Substitutions in a minibinder against a DUF3261 protein

The target is a DUF3261 domain-containing protein from Chitinibacteraceae.

Target sequence: MLEVSAFGPLAQSELLTLTAGEHVVAFTARVESDGETLRVVAITPTGQRLFSITRQGNQLITEPGPLWPAQMPLAAVWRDFEMTHARANAQLGADWRRIEQNGGEEWWFRQQRQAQIVREDGKITLIRPEYQLSIEVLPE

Starting binder sequence: MEELKKVMKLILSKVKESGEFTEEEKKAIKSLFESGDPEDVKKVIEILFKKGESKLAFQVFIVLIN

Predicted complex (target, then binder):
């Protein structure tokens, strides 16, 4: 698990678009970090809280909302956040590799590719076998 | 509700094709979808993940939170 400093200080709202098969949903997240503590709060368009994640030191504190299924661990959501938000100079943990590609990167754990990331025109697209997640920073 | 019915039809078709589900599981999935209760839709997601149908599980999740 990356150190909180790997994401730098942040204060931004993001539009997230989740796609699986022919189905698509958008939701928003507020991301705030002072470089020591980081918090993500995700909300549906109707204002319903999907989840909250807090990083403090080495701790990962997860708070699923009422609609969040138990079989989708928020630790996996945090891993998606790490791959999409880690700065280029982030110190990776043991067994992790980040292979830079034109327009993005691949993330590997112990010789197994975990995800592909495409970065284009201010949009980050995370590609997993089961879904895609697009992220755009919203204007202030 | 119409979007949930469309996803239900797709999932039931996939379930019939896979052979990984018992008749009891097929009936349970259908019954849970027909209730329309968000807690029952979450149970369908659980069943799909347990059977290795993660992509379908994410599709149901997208409909649940839409």
């Amino acid at each position: 698990m990356l150190e909180v400093s790997a994401f730098g200080p942040l204060a931004q709202s993001e539009l997230l678009t989740l796609t699986a098969g022919e189905h698509v949903v958008a939701f928003t997240a507020r991301v705030e970090s002072d470089g020591e503590t980081l918090r993500v709060v995700a909300i549906t368009p109707t204002g319903q809280r999907l989840f909250s994640i807090t990083r403090q030191g080495n701790q990962l504190i997860t708070e699923p909302g009422p609609l969040w299924p138990a079989q989708m661990p928020l630790a996996a959501v945090w891993r998606d956040f790490e791959m999409t938000h880690a700065r280029a100079n982030a110190q990776l943990g043991a067994d992790w590799r980040r292979i830079e590609q034109n327009g993005g990167e691949e993330w590997w754990f112990r010789q197994q590719r975990q995800a592909q990331i495409v970065r284009e025109d201010g949009k980050i697209t995370l590609i997993r076998p089961e879904y895609q997640l697009s992220i755009e920073v919203l204007p202030e | 509700m119409e979007e949930l019915k469309k996803v239900m039809k797709l999932i039931l078709s996939k379930v019939k094709e896979s052979g990984e589900f018992t008749e009891e599981e097929k009936k349970a999935i259908k019954s849970l979808f027909e209730s329309g209760d968000p807690e029952d839709v979450k149970k369908v997601i659980e069943i799909l993940f347990k059977k290795g149908e993660s992509k379908l599980a994410f599709q149901v999740f997208i409909v649940l939170i839409n």

All structures and effects on binding described here come from a computer model rather than from measurement.

What does Gln59→Leu, in helix 4 of the starting binder, do? The design is predicted to bind far worse. Gln59 lies against the target's Ala20, Gly21 and His23, whereas the leucine variant cannot be placed reliably. This turn of the target may suit a polar neighbor better than a hydrophobic one.

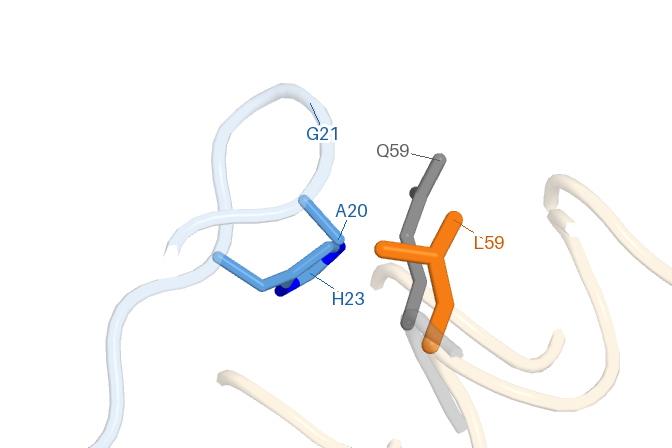
Gln59→Leu beside target Ala20, Gly21 and His23, with the old side chain gray, the new one orange and target residues blue. Here and below, any dashes link polar atoms that lie close in one sampled model; only those that persist from model to model count as bonds in the text.

How does Pro38→Asp + Ile62→Pro fare? The modelled interface deteriorates sharply. Ile62, in helix 4, spans target strand residues Leu18 to Ala20 and His23 to Val25, of which proline keeps only His23 and Val25. Asp38 sits more closely against target Leu67 than Pro38 does. Lost packing and proline's tendency to disrupt helices are plausible causes, though neither substitution is tested alone.

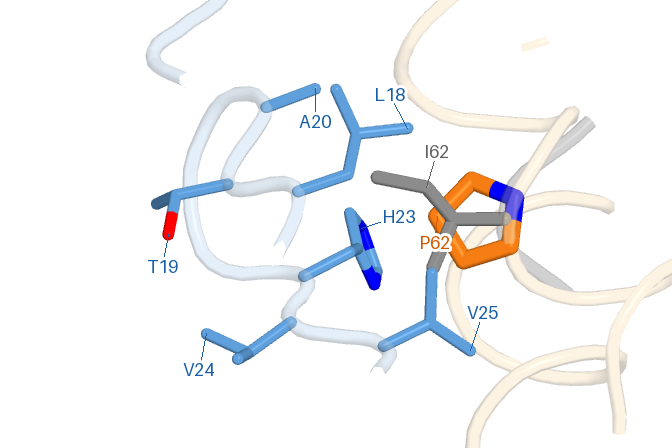
Ile62→Pro with target Leu18 to Ala20 and His23 to Val25.

What follows from Glu46→Met in helix 3? It is expected to reduce affinity greatly. Glu46 hydrogen-bonds to target Gln71, and with methionine the model finds no dependable binding arrangement. A largely nonpolar side chain probably cannot replace that bond.

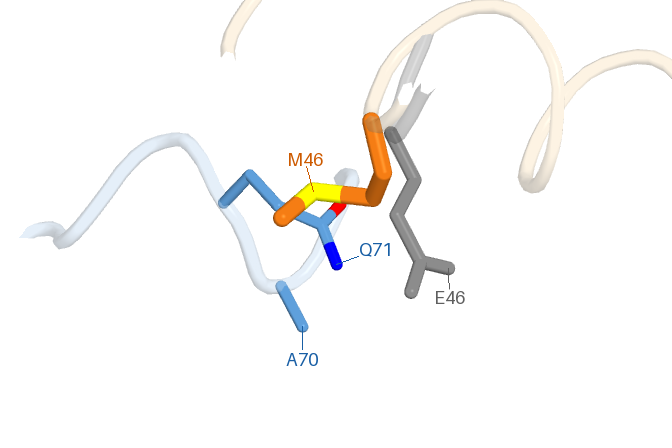
Glu46→Met overlaid on the parent's pose, near target Ala70 and Gln71.

How does Lys42→Met + Lys55→Tyr compare with the parent sequence? The pair is predicted to weaken binding severely. Lys42 hydrogen-bonds to the backbone of target Pro66 and touches Leu67, while Lys55 rests against target Glu130. The variant's position on the target is uncertain, and losing either positively charged side chain could be responsible.

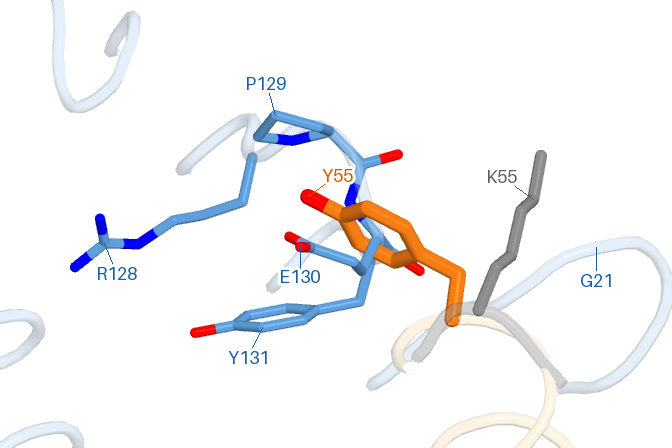
Lys55→Tyr overlaid on the parent's pose, near target Gly21 and Arg128 to Tyr131.

What is the effect of Glu46→Leu + Leu64→Val? It is computed to be highly unfavorable. In the parent sequence these residues meet target Gln71 and Leu67, respectively, but the variant yields no trustworthy complex. This fits a need for a polar group at position 46, although shortening Leu64 may also contribute.

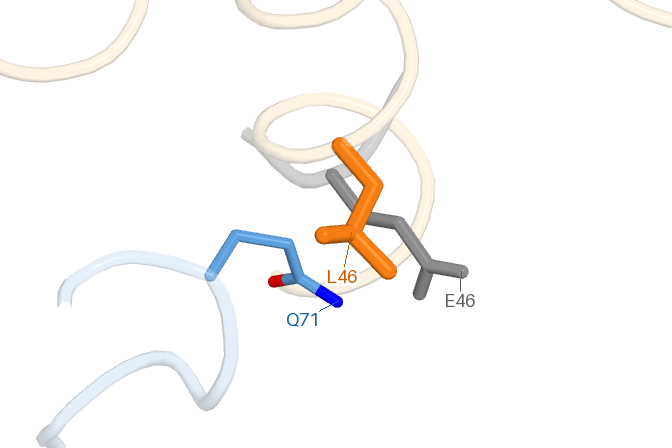
Glu46→Leu superimposed on the parent's pose, beside target Gln71.

What happens with Gln59→Ser + Ile62→Val, both in helix 4? This design is predicted to bind worse. Ser59 trades glutamine's broader contact for a hydrogen bond to the backbone of target Ala20, and Val62 no longer reaches target Thr19 or Ala20. The new bond apparently does not compensate for the surface that two smaller side chains leave uncovered.

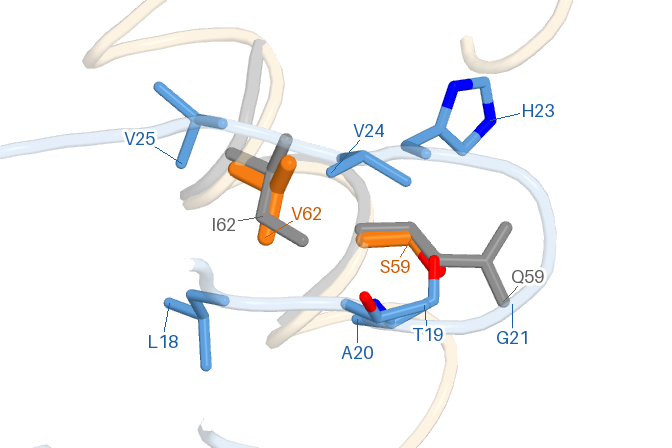
Gln59→Ser + Ile62→Val with target Leu18 to Gly21 and His23 to Val25.

What does Glu46→Asp do? It is expected to enhance affinity, and this design becomes the parent sequence. Aspartate keeps the negative charge on a side chain one carbon shorter, and it hydrogen-bonds to the backbone of target Ala70 and Gln71, where glutamate engages only Gln71. The binder's Lys50 also comes into contact with Gln71. The shorter reach seems to position the carboxylate well for this loop's backbone amides.

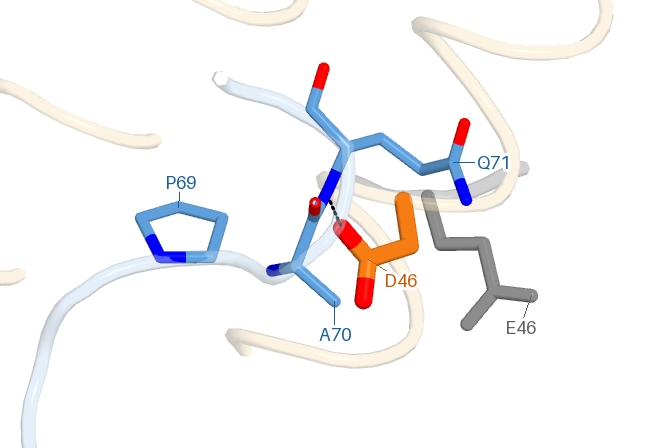
Glu46→Asp beside target Pro69, Ala70 and Gln71.

What comes of Lys42→Leu + Phe61→Lys? The design is predicted to bind far worse. Phe61, in helix 4, nestles among the target's Leu18, Trp68, Pro69 and Met72, a hydrophobic pocket where burying a charge would probably be costly. Leucine at 42 also lacks the amino group to bond with target Pro66. The model cannot settle on a placement for the variant, and either substitution could be to blame.

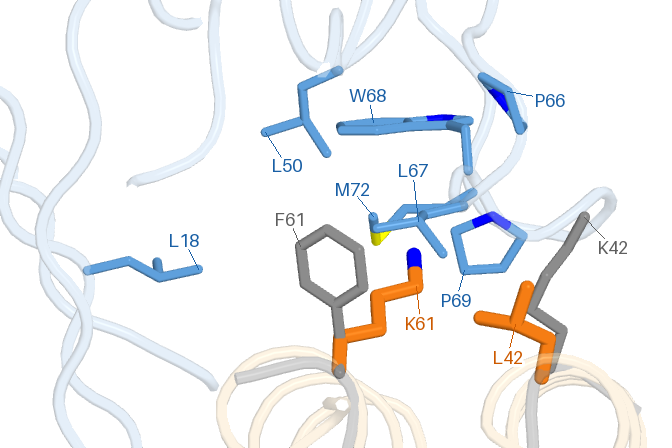
Lys42→Leu + Phe61→Lys overlaid on the parent's pose, with target Leu18, Leu50, Pro66 to Pro69 and Met72.

How does the binder respond to Lys50→Tyr in helix 3? The modelled interface deteriorates. Lys50 leans on target Gln71, but tyrosine finds no lasting partner, and the binder's Gln59 loses touch with target Gly21. A flexible lysine may follow the loop more easily than a rigid ring.

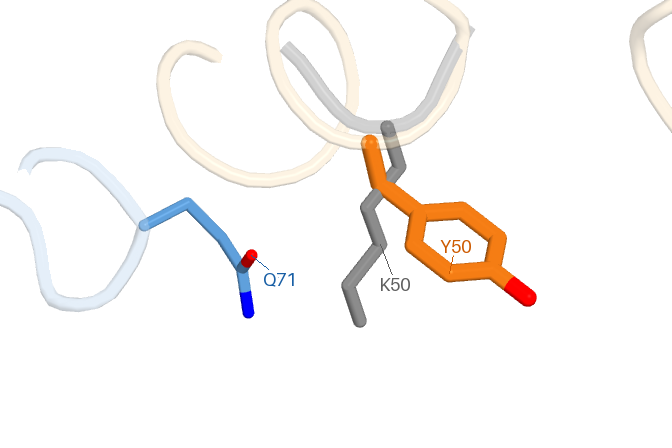
Lys50→Tyr beside target Gln71.

How does Phe49→Lys + Lys55→Tyr turn out? The combination is expected to reduce affinity greatly. Phe49, in helix 3, covers target Gln71 and Met72, and Lys55 adjoins the acidic target Glu130, but the variant has no reliable bound arrangement. Both designs containing Tyr55 fare badly, which may reflect a lost charge attraction, though each carries a second substitution that could explain the result.

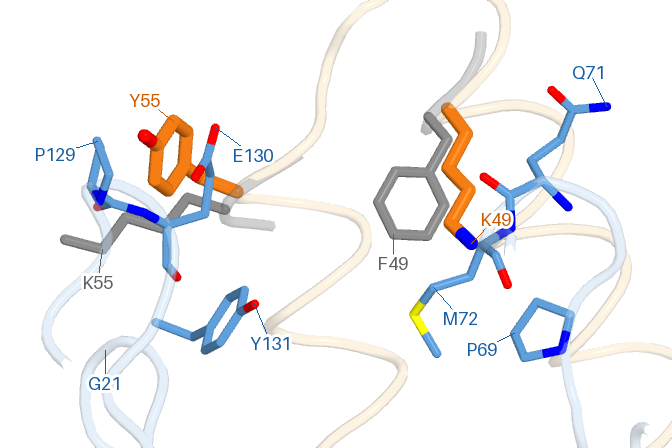
Phe49→Lys + Lys55→Tyr superimposed on the parent's pose, near target Pro69, Gln71, Met72 and Pro129 to Tyr131.

What is the effect of Phe61→Tyr? It is computed to be strongly unfavorable. The only addition is a hydroxyl, yet the binder can no longer be placed with confidence. The pocket formed by target Leu18, Trp68, Pro69 and Met72 probably offers too little room for that group, or no hydrogen-bond partner.

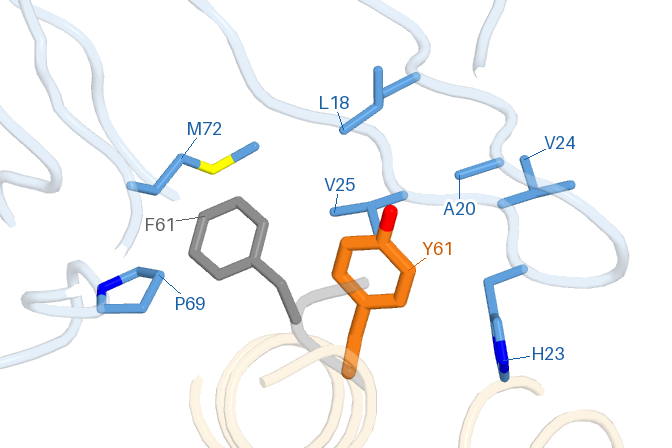
Phe61→Tyr with target Leu18, Ala20, His23 to Val25, Pro69 and Met72.

What happens with Ile45→Val + Asn66→Gln? The pair is predicted to strengthen binding, and both substitutions join Asp46 in the parent sequence. Val45, in helix 3, keeps isoleucine's contact with target Pro69. At the binder's C-terminus, Gln66 stays against target Val25 and adds a hydrogen bond to the backbone of Val24. The binder's Glu3 and Lys42 also gain contacts with target His23 and Pro69, respectively. Glutamine's longer reach is a plausible reason for the gain, but the two substitutions are not separated.

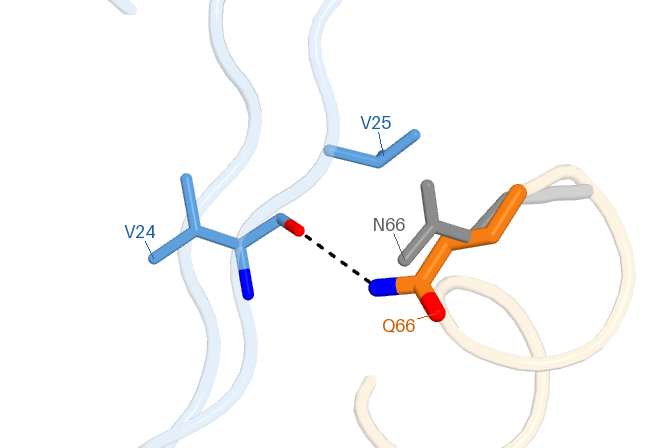
Asn66→Gln beside target Val24 and Val25.

What does Glu3→Pro in helix 1 do? Predicted binding is about the same, and the parent sequence keeps glutamate. Glu3 hydrogen-bonds to target His23, which proline only grazes. That bond seems to contribute little, and proline is often tolerated near the start of a helix.

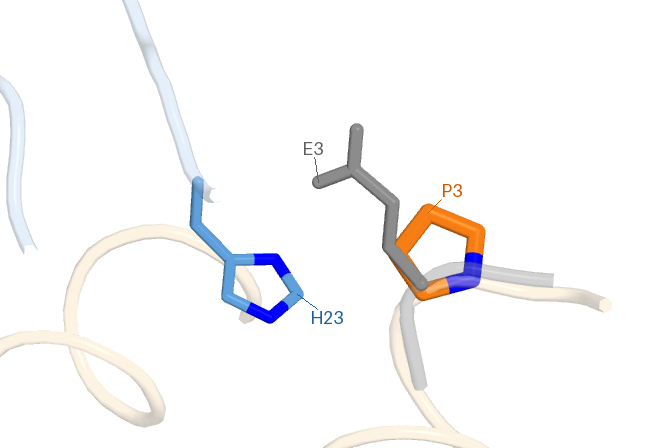
Glu3→Pro beside target His23.

How does Asp46→Glu + Glu53→Gln compare with the parent sequence? It is expected to reduce affinity. Glu46 retains the hydrogen bond to the backbone of target Ala70 but loses the one to Gln71, and the binder's Glu3, Lys42 and Gln59 each shed a contact. Position 53, in a binder loop, has no stable contact with the target in either form. The longer side chain at 46 is therefore the likelier cause, in agreement with the earlier Glu46→Asp result.

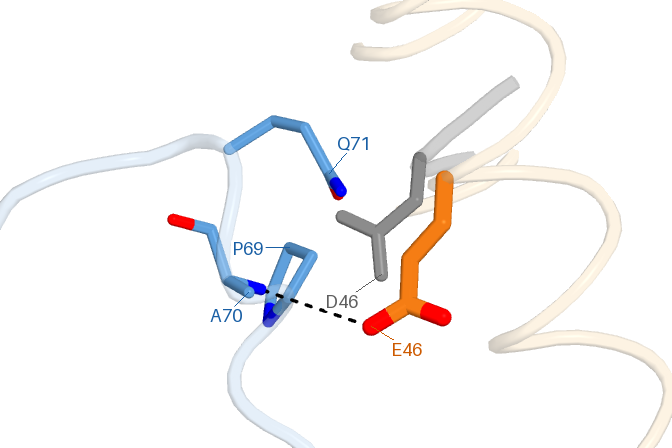
Asp46→Glu with target Pro69, Ala70 and Gln71.

What follows from Ser54→Lys + Phe58→Trp in helix 4? The modelled interface is essentially as good as before, and neither substitution is carried forward. Lys54 meets target Glu130, as serine does. Trp58 keeps phenylalanine's contacts with target Met72, Glu130 and Tyr131 and also reaches Leu18. There appears to be room for a larger ring, but the contacts do not explain why the extra packing and complementary charge bring no gain.

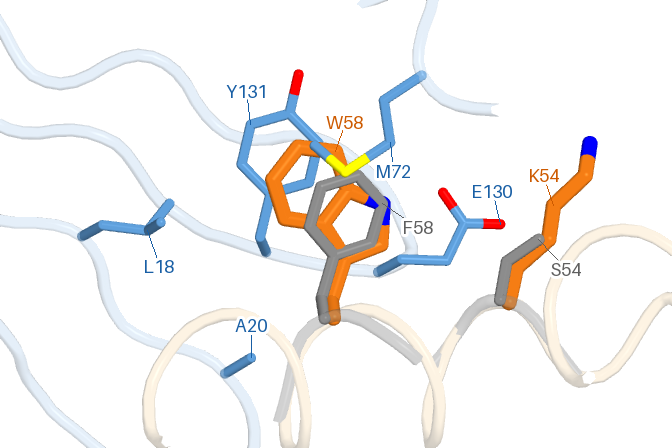
Ser54→Lys + Phe58→Trp with target Leu18, Ala20, Met72, Glu130 and Tyr131.

How does Phe61→Leu fare? It is predicted to weaken binding. Leucine still touches target Pro69 but no longer meets Leu18, Trp68 or Met72. The loss is milder than with tyrosine, suggesting that this pocket tolerates being underfilled more readily than it accepts a hydroxyl.

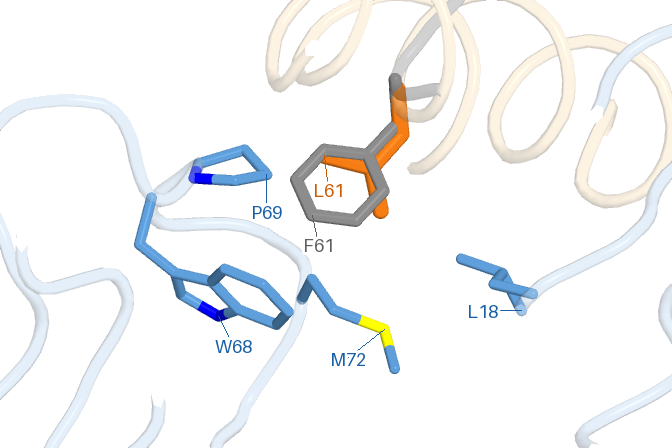
Phe61→Leu with target Leu18, Trp68, Pro69 and Met72.

The best design overall carries Ile45→Val + Glu46→Asp + Asn66→Gln. It is predicted to bind far better than the starting binder, and its interface is modelled with confidence.

Final binder sequence: MEELKKVMKLILSKVKESGEFTEEEKKAIKSLFESGDPEDVKKVVDILFKKGESKLAFQVFIVLIQ

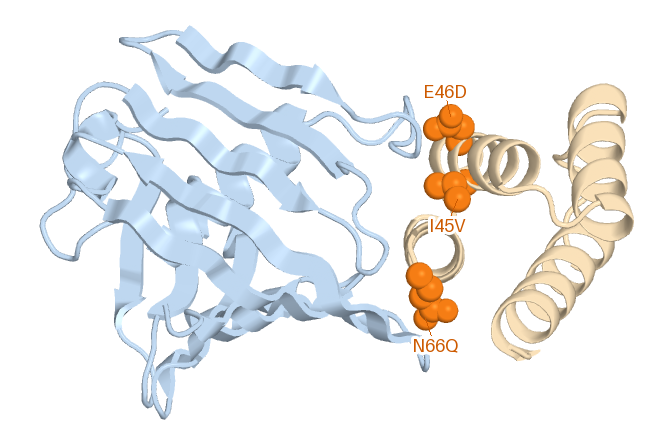
The final complex, with the target pale blue, the binder pale orange and the side chains of Val45, Asp46 and Gln66 as orange spheres.

Against this target, the predictions favor a hydrophobic center on binder helix 4, flanked by hydrogen bonds to the target's backbone. Position 61 does best with phenylalanine, which fills the pocket of target Leu18, Trp68, Pro69 and Met72. Binder Ile62 covers the neighboring target strands, and position 58 appears to accept either phenylalanine or tryptophan. The clearest polar preference is for aspartate at 46, facing target Ala70 and Gln71. Glutamine suits position 59, lysine suits 50, and Gln66 is favored together with Val45. Lys42, Phe49 and Lys55 seem worth keeping, although, like Ile62, they are changed only in pairs.

The predictions argue against tyrosine or leucine at 61, nonpolar side chains at 46 or 59, and tyrosine at 50. Paired substitutions also caution against a charge at 61 and against proline or a smaller side chain at 62.